# Designing a nanobody against neurofascin

The starting design is a 124-residue nanobody that sits against an Ig-like C2-type domain of human neurofascin, using its framework and all three CDR loops.

Target: PTITKQSAKDHIVDPRDNILIECEAKGNPAPSFHWTRNSRFFNIAKDPRVSMRRRSGTLVIDFRSGGRPEEYEGEYQCFARNKFGTALSNRIRLQVS

Starting nanobody: QVQLQESGGGLVQAGGSLRLSCTTSGRTSGIDELSWFRQAPGEEREFVGAINRNSGSTYYADSVKGRFTISRDNAKNTFYLQMNSLKTEDTAVYYCAAWAYDDDDDDQVYTLYWGQGTQVTVSS

Computed backbone of the complex, before any changes:
């Protein structure tokens, strides 16, 4: 697969907004996605604030129900895989301004 | 649908080498990628490296690049982690994990399966 869109390496976000961390990829078959944060497996299913867009690696972190965006600072990397290979995004450093 | 069993862990002196095995069983043809993770006490599971089952291409975390090599033996449904130039910082429980596609007719049901882990202890 090939990464076609990703957030900037220095990804600075407004603490008043939801966080968007972009990762799009193409491939045949279509790739599946996962993330690491600070080199650790990022378990999206355990965090109700975090979702991943359908057929995409793009993360949306929603604070409408509360929470602090600073909790999600760190270095993220997206992995897009299929049976022929895995494409890695740049390491994306998320900072809240 | 996929079972994973690690083996080959043990005690080794710094600078030494060790080879771990991950034997897969069940619906192994659905495995796209086999990853190795490690977990030191009090930490979350750290990514180590991965191999694509079909192409054999590999990629590694920076902390192990050049020291660790992942390979496969498709006839034995077994994946290996060769660890060279071991450091005390490499001490951890090592897990294999498989991303497996489980849907014959429809796309996109990937399940992450984990092994039980094997302890590697690197002494100075």
């Amino acid at each position: 697969p090939t990464i076609t869109k990703q957030s900037a390496k220095d990804h600075i976000v407004d603490p008043r907004d939801n966080i968007l961390i972009e990762c799009e990829a193409k491939g045949n078959p279509a790739p599946s996605f996962h993330w690491t944060r600070n080199s650790r497996f990022f378990n999206i299913a355990k965090d109700p604030r975090v979702s991943m867009r359908r057929r995409s690696g793009t993360l949306v972190i929603d604070f409408r129900s509360g929470g602090r965006p600073e909790e999600y600072e760190g270095e993220y990397q997206c992995f897009a895989r299929n049976k022929f290979g895995t494409a890695l995004s740049n390491r994306i450093r998320l900072q809240v301004s | 649908q996929v079972q994973l069993q690690e083996s080959g862990g043990g005690l080794v002196q710094a600078g030494g080498s060790l080879r771990l095995s991950c034997t897969t069983s069940g619906r192994t043809s659905g495995i796209d990628e086999l990853s190795w993770f490690r977990q030191a006490p009090g930490e979350e599971r750290e990514f180590v490296g991965a191999i694509n089952r079909n192409s054999g291409s590999t990629y590694y975390a920076d902390s192990v690049k050049g020291r660790f090599t992942i390979s496969r033996d498709n006839a034995k449904n077994t994946f290996y982690l060769q660890m060279n130039s071991l450091k005390t910082e490499d001490t951890a429980v090592y897990y294999c994990a498989a991303w497996a596609y489980d849907d014959d007719d429809d796309d996109q049901v990937y399940t992450l399966y984990w092994g039980q882990g094997t302890q590697v202890t690197v002494s100075s």

The structures and outcomes here are all computed predictions, not laboratory measurements. Numbering is sequential along each chain, and mutations always belong to the binder.

The framework forms backbone hydrogen bonds with target Ser39 and Phe41, and salt bridges with target Arg40 and Arg91. CDR1 and CDR2 meet the target between Phe79 and Leu88, while Trp99 of CDR3 rests on target His34, Phe41 and Arg81. Each trial is compared with the reference, the best design so far.

## Trial 1

Binder Asp32, in CDR1, rests against target Asn82 and Lys83. Is the Asp32Asn variant going to bind worse?

Yes, it is predicted to bind far worse, with no reliable placement on the target. Asparagine keeps the shape but drops the charge, suggesting that an acid near Lys83 matters.

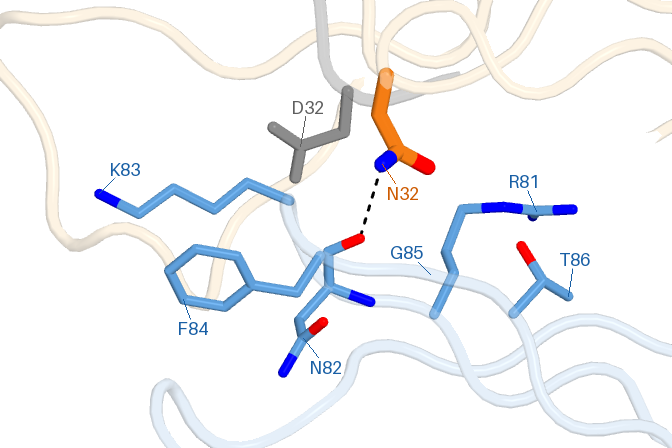
Asp32Asn near target Asn82 and Lys83, with the old side chain gray, the new one orange and target residues blue. Only one of the repeated predictions is pictured each time, with dashes for its possible hydrogen bonds; the text goes by what most predictions agree on, which may be fewer bonds.

## Trial 2

In CDR2, Ser55 grazes target Lys83 and Phe84, while Tyr59 lies across target Phe79, Thr86 and Leu88. What does Ser55Arg+Tyr59Phe do to binding?

It severely impairs predicted binding, and the pose becomes uncertain. The added charge, the lost hydroxyl or both could be responsible.

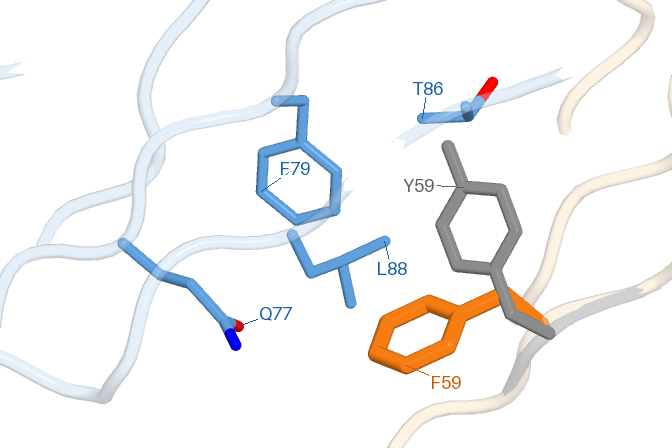
Tyr59Phe near target Phe79, Thr86 and Leu88, with the variant laid onto the reference pose.

## Trial 3

Does Tyr59Val improve the fit where the tyrosine covers target Phe79, Thr86 and Leu88?

No, modelled binding worsens, and no clear pose emerges. Valine is probably too short to span this largely nonpolar patch.

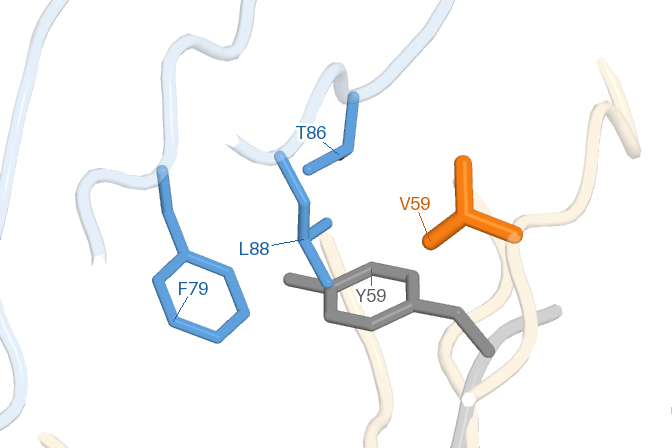
Tyr59Val beside target Phe79, Thr86 and Leu88.

## Trial 4

Binder Asp32 touches target Asn82 and Lys83, and Asp107 in CDR3 forms a salt bridge with target Arg55. Will Asp32Ser+Asp107Arg bind worse?

Yes, far worse in the prediction, with no dependable pose. Two acids near positive residues disappear, and the new arginine may repel target Arg55, but the effects cannot be separated here.

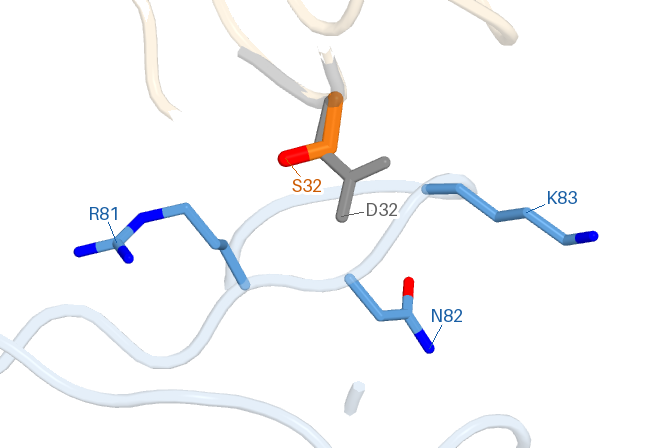
Asp32Ser near target Arg81, Asn82 and Lys83, with the variant laid onto the reference pose.

## Trial 5

What happens when Asp32Tyr replaces the acid touching target Asn82 and Lys83 with an aromatic ring?

Predicted binding weakens, and the nanobody's placement is unsure. Extra surface apparently does not make up for the small, charged side chain.

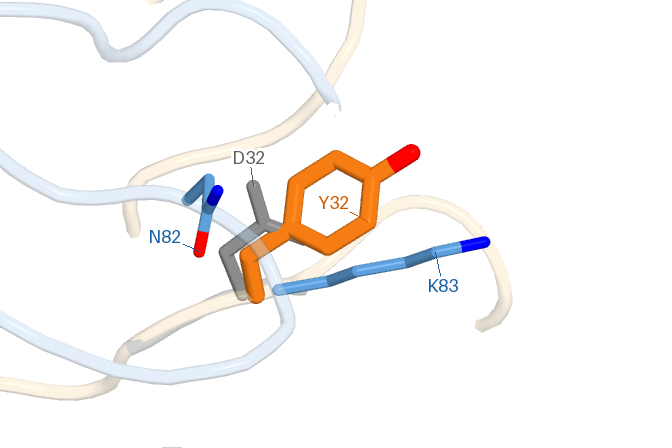
Asp32Tyr beside target Asn82 and Lys83.

## Trial 6

Val109, in CDR3, makes no lasting contact with the target. Does Val109Glu improve the interface?

Yes, predicted binding improves, and this variant becomes the reference. Glu109 has no consistent partner either, so the contacts do not explain the gain.

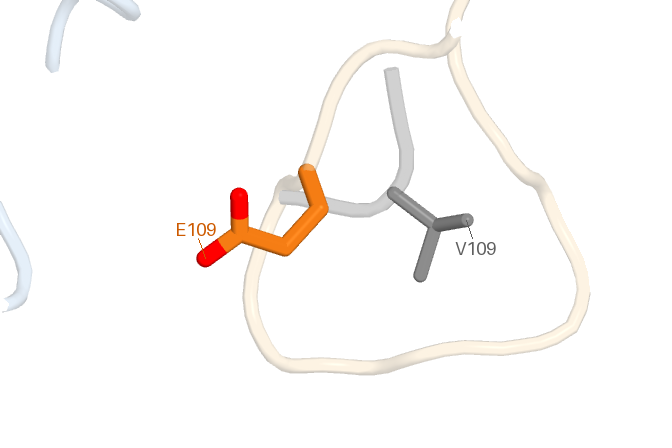
Val109Glu, with no target residue close enough to be drawn.

## Trial 7

Binder Asp32 still touches target Asn82 and Lys83, and now also hydrogen-bonds to the Lys83 backbone. Is Asp32Ser alone going to weaken binding?

Yes, computed binding falls sharply, leaving no trustworthy pose. Serine is small and polar, so its failure again points to the carboxylate.

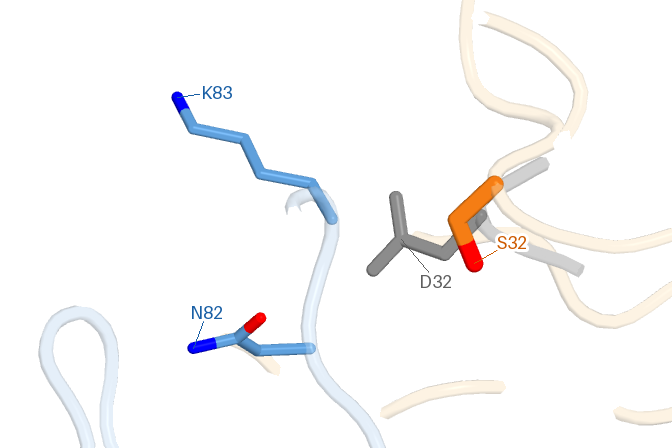
Asp32Ser beside target Asn82 and Lys83.

## Trial 8

Glu33, in CDR1, lies against target Arg81, forms a salt bridge with it and hydrogen-bonds to target Thr86. How does Glu33Gln affect binding?

It greatly impairs predicted binding, and the pose is unresolved. Glutamine has similar reach and can still hydrogen-bond, making lost charge the likely cause.

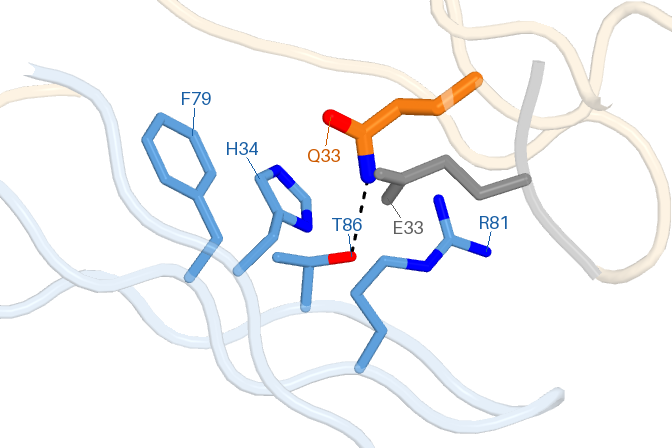
Glu33Gln among target His34, Phe79, Arg81 and Thr86.

## Trial 9

In CDR3, Gln108 has no regular target partner, while Leu112 presses on target Phe41. Does Gln108Leu+Leu112Val improve complementarity?

No, modelled binding worsens. Leu108 reaches target Ala30 and binder Tyr110 gains contact with target Arg81, but Val112 only brushes Phe41. Looser packing around that ring may outweigh the additions, though neither mutation is tested alone.

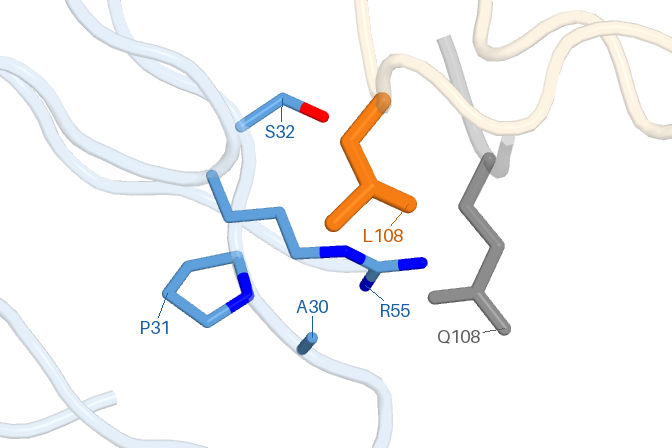
Gln108Leu near target Ala30, Pro31, Ser32 and Arg55.

## Trial 10

Also in CDR3, Tyr110 rests on target Ser32, and Thr111 makes no persistent contact. Will Tyr110Asp+Thr111Tyr bind worse?

No, it is predicted to bind better, and both mutations join the reference. Asp110 forms a salt bridge with target Arg81 as binder Glu33 loses its own, and binder Tyr101 gains a hydrogen bond to target Ser32. Tyr111 finds no stable partner. The new charge pairing is a plausible reason, but the gain belongs to the two mutations together.

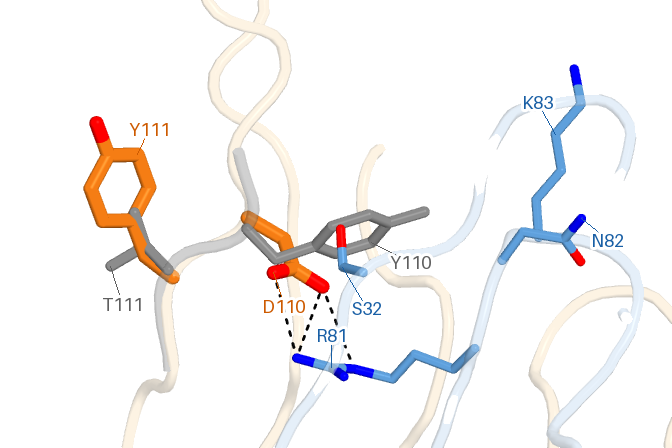
Tyr110Asp+Thr111Tyr near target Ser32, Arg81, Asn82 and Lys83.

## Trial 11

Binder Tyr59 still spans target Phe79, Thr86 and Leu88. What does Tyr59Asn do?

It impairs computed binding. Asn59 touches only Leu88. Other contacts shift: binder Phe47 picks up target Phe79 and new hydrogen bonds form, but the backbone bond between binder Arg45 and target Phe41 is among those lost. As with valine, a short side chain seems unable to cover the patch.

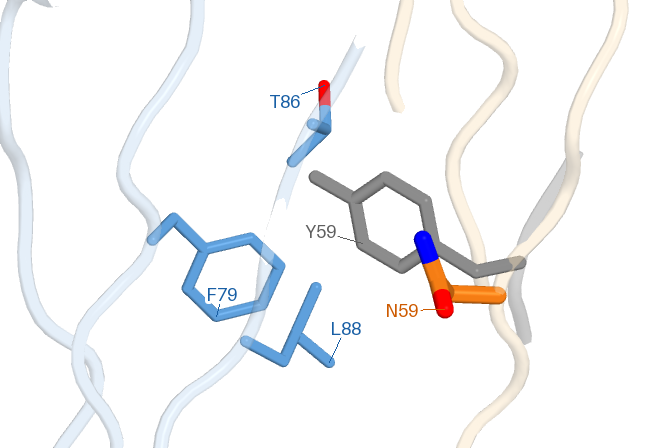
Tyr59Asn beside target Phe79, Thr86 and Leu88.

## Trial 12

Asn54, in CDR2, touches target Lys83 and hydrogen-bonds to its backbone, while Tyr101 in CDR3 bonds to target Ser32. Does Asn54Leu+Tyr101Ser improve the fit?

Yes, predicted binding improves, and the pair is carried forward. Leu54 stays against Lys83, and Ser101 has no lasting contact. Both hydrogen bonds vanish, as does one from binder Ser55 to the target Phe84 backbone. Leucine may suit the lysine's hydrocarbon stem, but the contacts do not clearly explain the gain or assign it to either mutation.

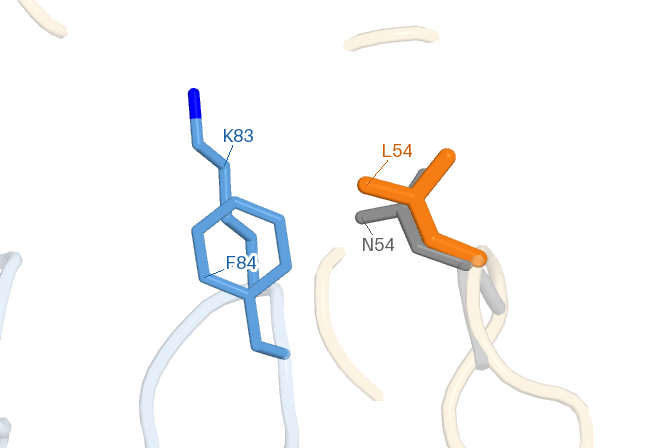
Asn54Leu beside target Lys83 and Phe84.

## Trial 13

Asn52, in CDR2, hydrogen-bonds to the backbone of target Asn82 and Lys83 and touches target Phe84. Is Asn52Trp going to bind worse?

Yes, it is expected to bind far worse, with no convincing pose. Tryptophan probably crowds the turn and cannot reproduce the amide's bonds.

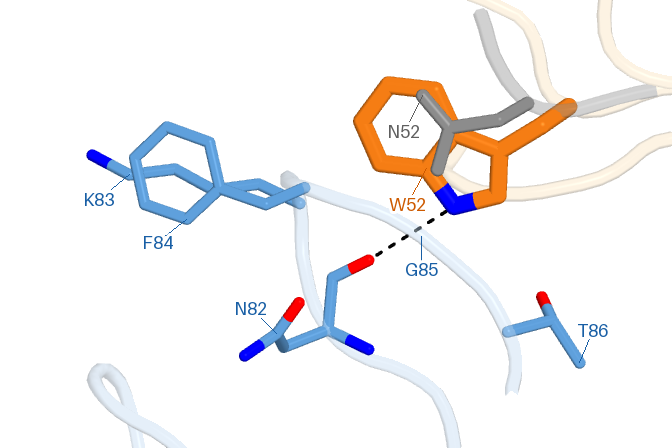
Asn52Trp beside the target stretch from Asn82 to Thr86.

## Trial 14

Binder Ser55 now just skims target Phe84. What does Ser55Arg do on its own?

It enhances predicted binding and enters the reference. The arginine lies against Phe84, although binder Asn52 loses its bond to target Asn82. Its long chain and flat guanidinium group likely suit the aromatic ring. This casts suspicion on Tyr59Phe in trial 2, though the surrounding sequence has since changed.

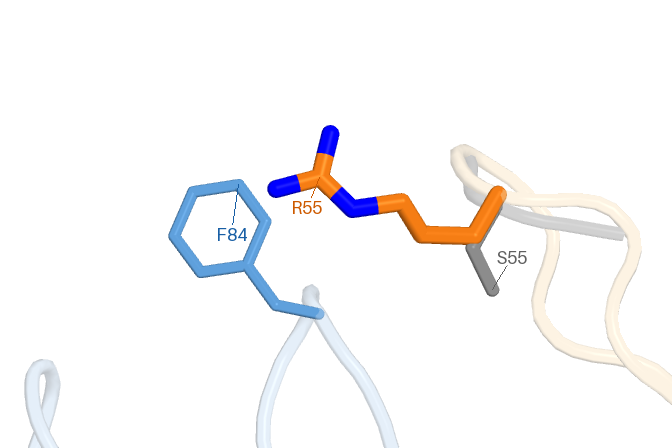
Ser55Arg beside target Phe84.

## Trial 15

Binder Asp32 remains against target Asn82 and Lys83. Does Asp32Tyr improve complementarity in this reference?

No, modelled binding becomes far worse. Tyr32 touches the same residues, while target Arg81 trades its salt bridge with binder Asp110 for one with Glu33, and binder Gln108 loses a hydrogen bond to target Ser32. Contact without negative charge appears insufficient at binder position 32.

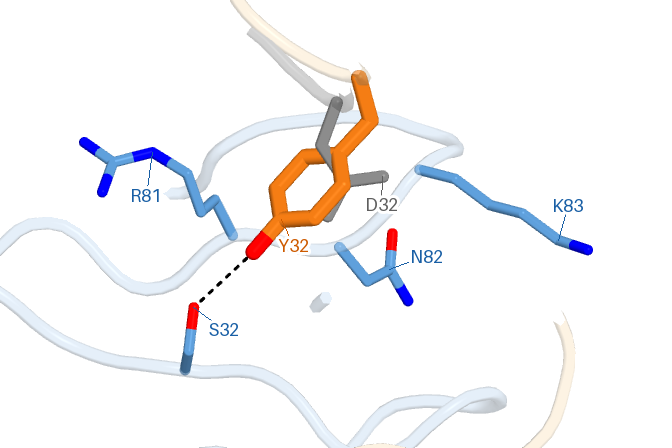
Asp32Tyr with target Ser32, Arg81, Asn82 and Lys83.

## Trial 16

Binder Arg55 lies on target Phe84. Binder Gln108 makes a backbone hydrogen bond to target Ser32 and touches the target's own Arg55. Will Arg55Ser+Gln108Asp bind worse?

Yes, predicted binding is worse. Ser55 hardly reaches Phe84, and Asp108 holds no contact, although binder Asn52 regains its bond to target Asn82. Either loss could account for the decline.

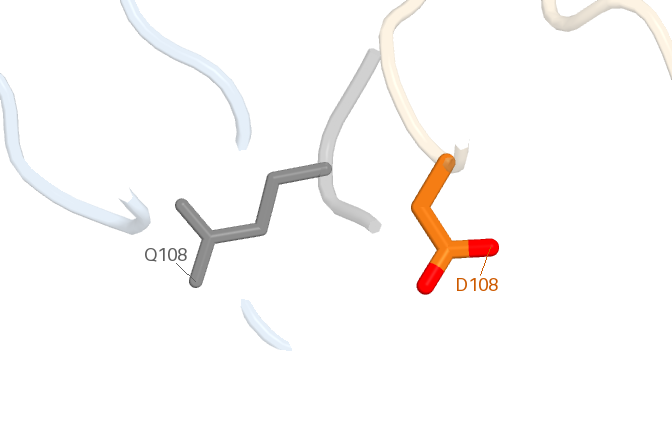
Gln108Asp, with the old binder laid onto the new pose and no target residue close enough to be drawn.

## Which design ranks highest?

The trial 14 variant does, carrying Asn54Leu+Ser55Arg+Tyr101Ser+Val109Glu+Tyr110Asp+Thr111Tyr. It is predicted to bind far better than the start, with a confidently modelled interface.

Final nanobody: QVQLQESGGGLVQAGGSLRLSCTTSGRTSGIDELSWFRQAPGEEREFVGAINRLRGSTYYADSVKGRFTISRDNAKNTFYLQMNSLKTEDTAVYYCAAWASDDDDDDQEDYLYWGQGTQVTVSS

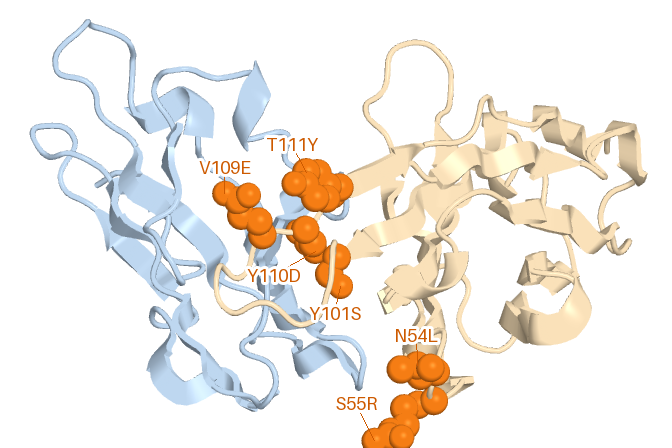
The whole final complex, with the target pale blue, the binder pale orange and side chains that differ from the start as orange spheres.

## What does this target want from a binder?

The predictions favor acids facing target Arg81 and Lys83: binder Asp32 and Glu33, plus Asp110, which is tested only alongside Tyr111. In CDR2 they favor a compact hydrogen-bonding Asn52, a long Arg55 against target Phe84 and a broad Tyr59 over target Phe79, Thr86 and Leu88. Leu54 with Ser101, and separately Glu109, also help, for less evident reasons.

Binder Phe37, Trp99, Leu112 and Trp114 enclose target Phe41 with large nonpolar side chains. The framework adds backbone hydrogen bonds, along with salt bridges from Glu43 and Asp62 to target Arg40 and Arg91. Of these binder positions, only 112 is varied.

The predictions argue against neutralizing binder positions 32 or 33, putting a bulky ring at 52, shortening 59 and, less certainly, trimming 112.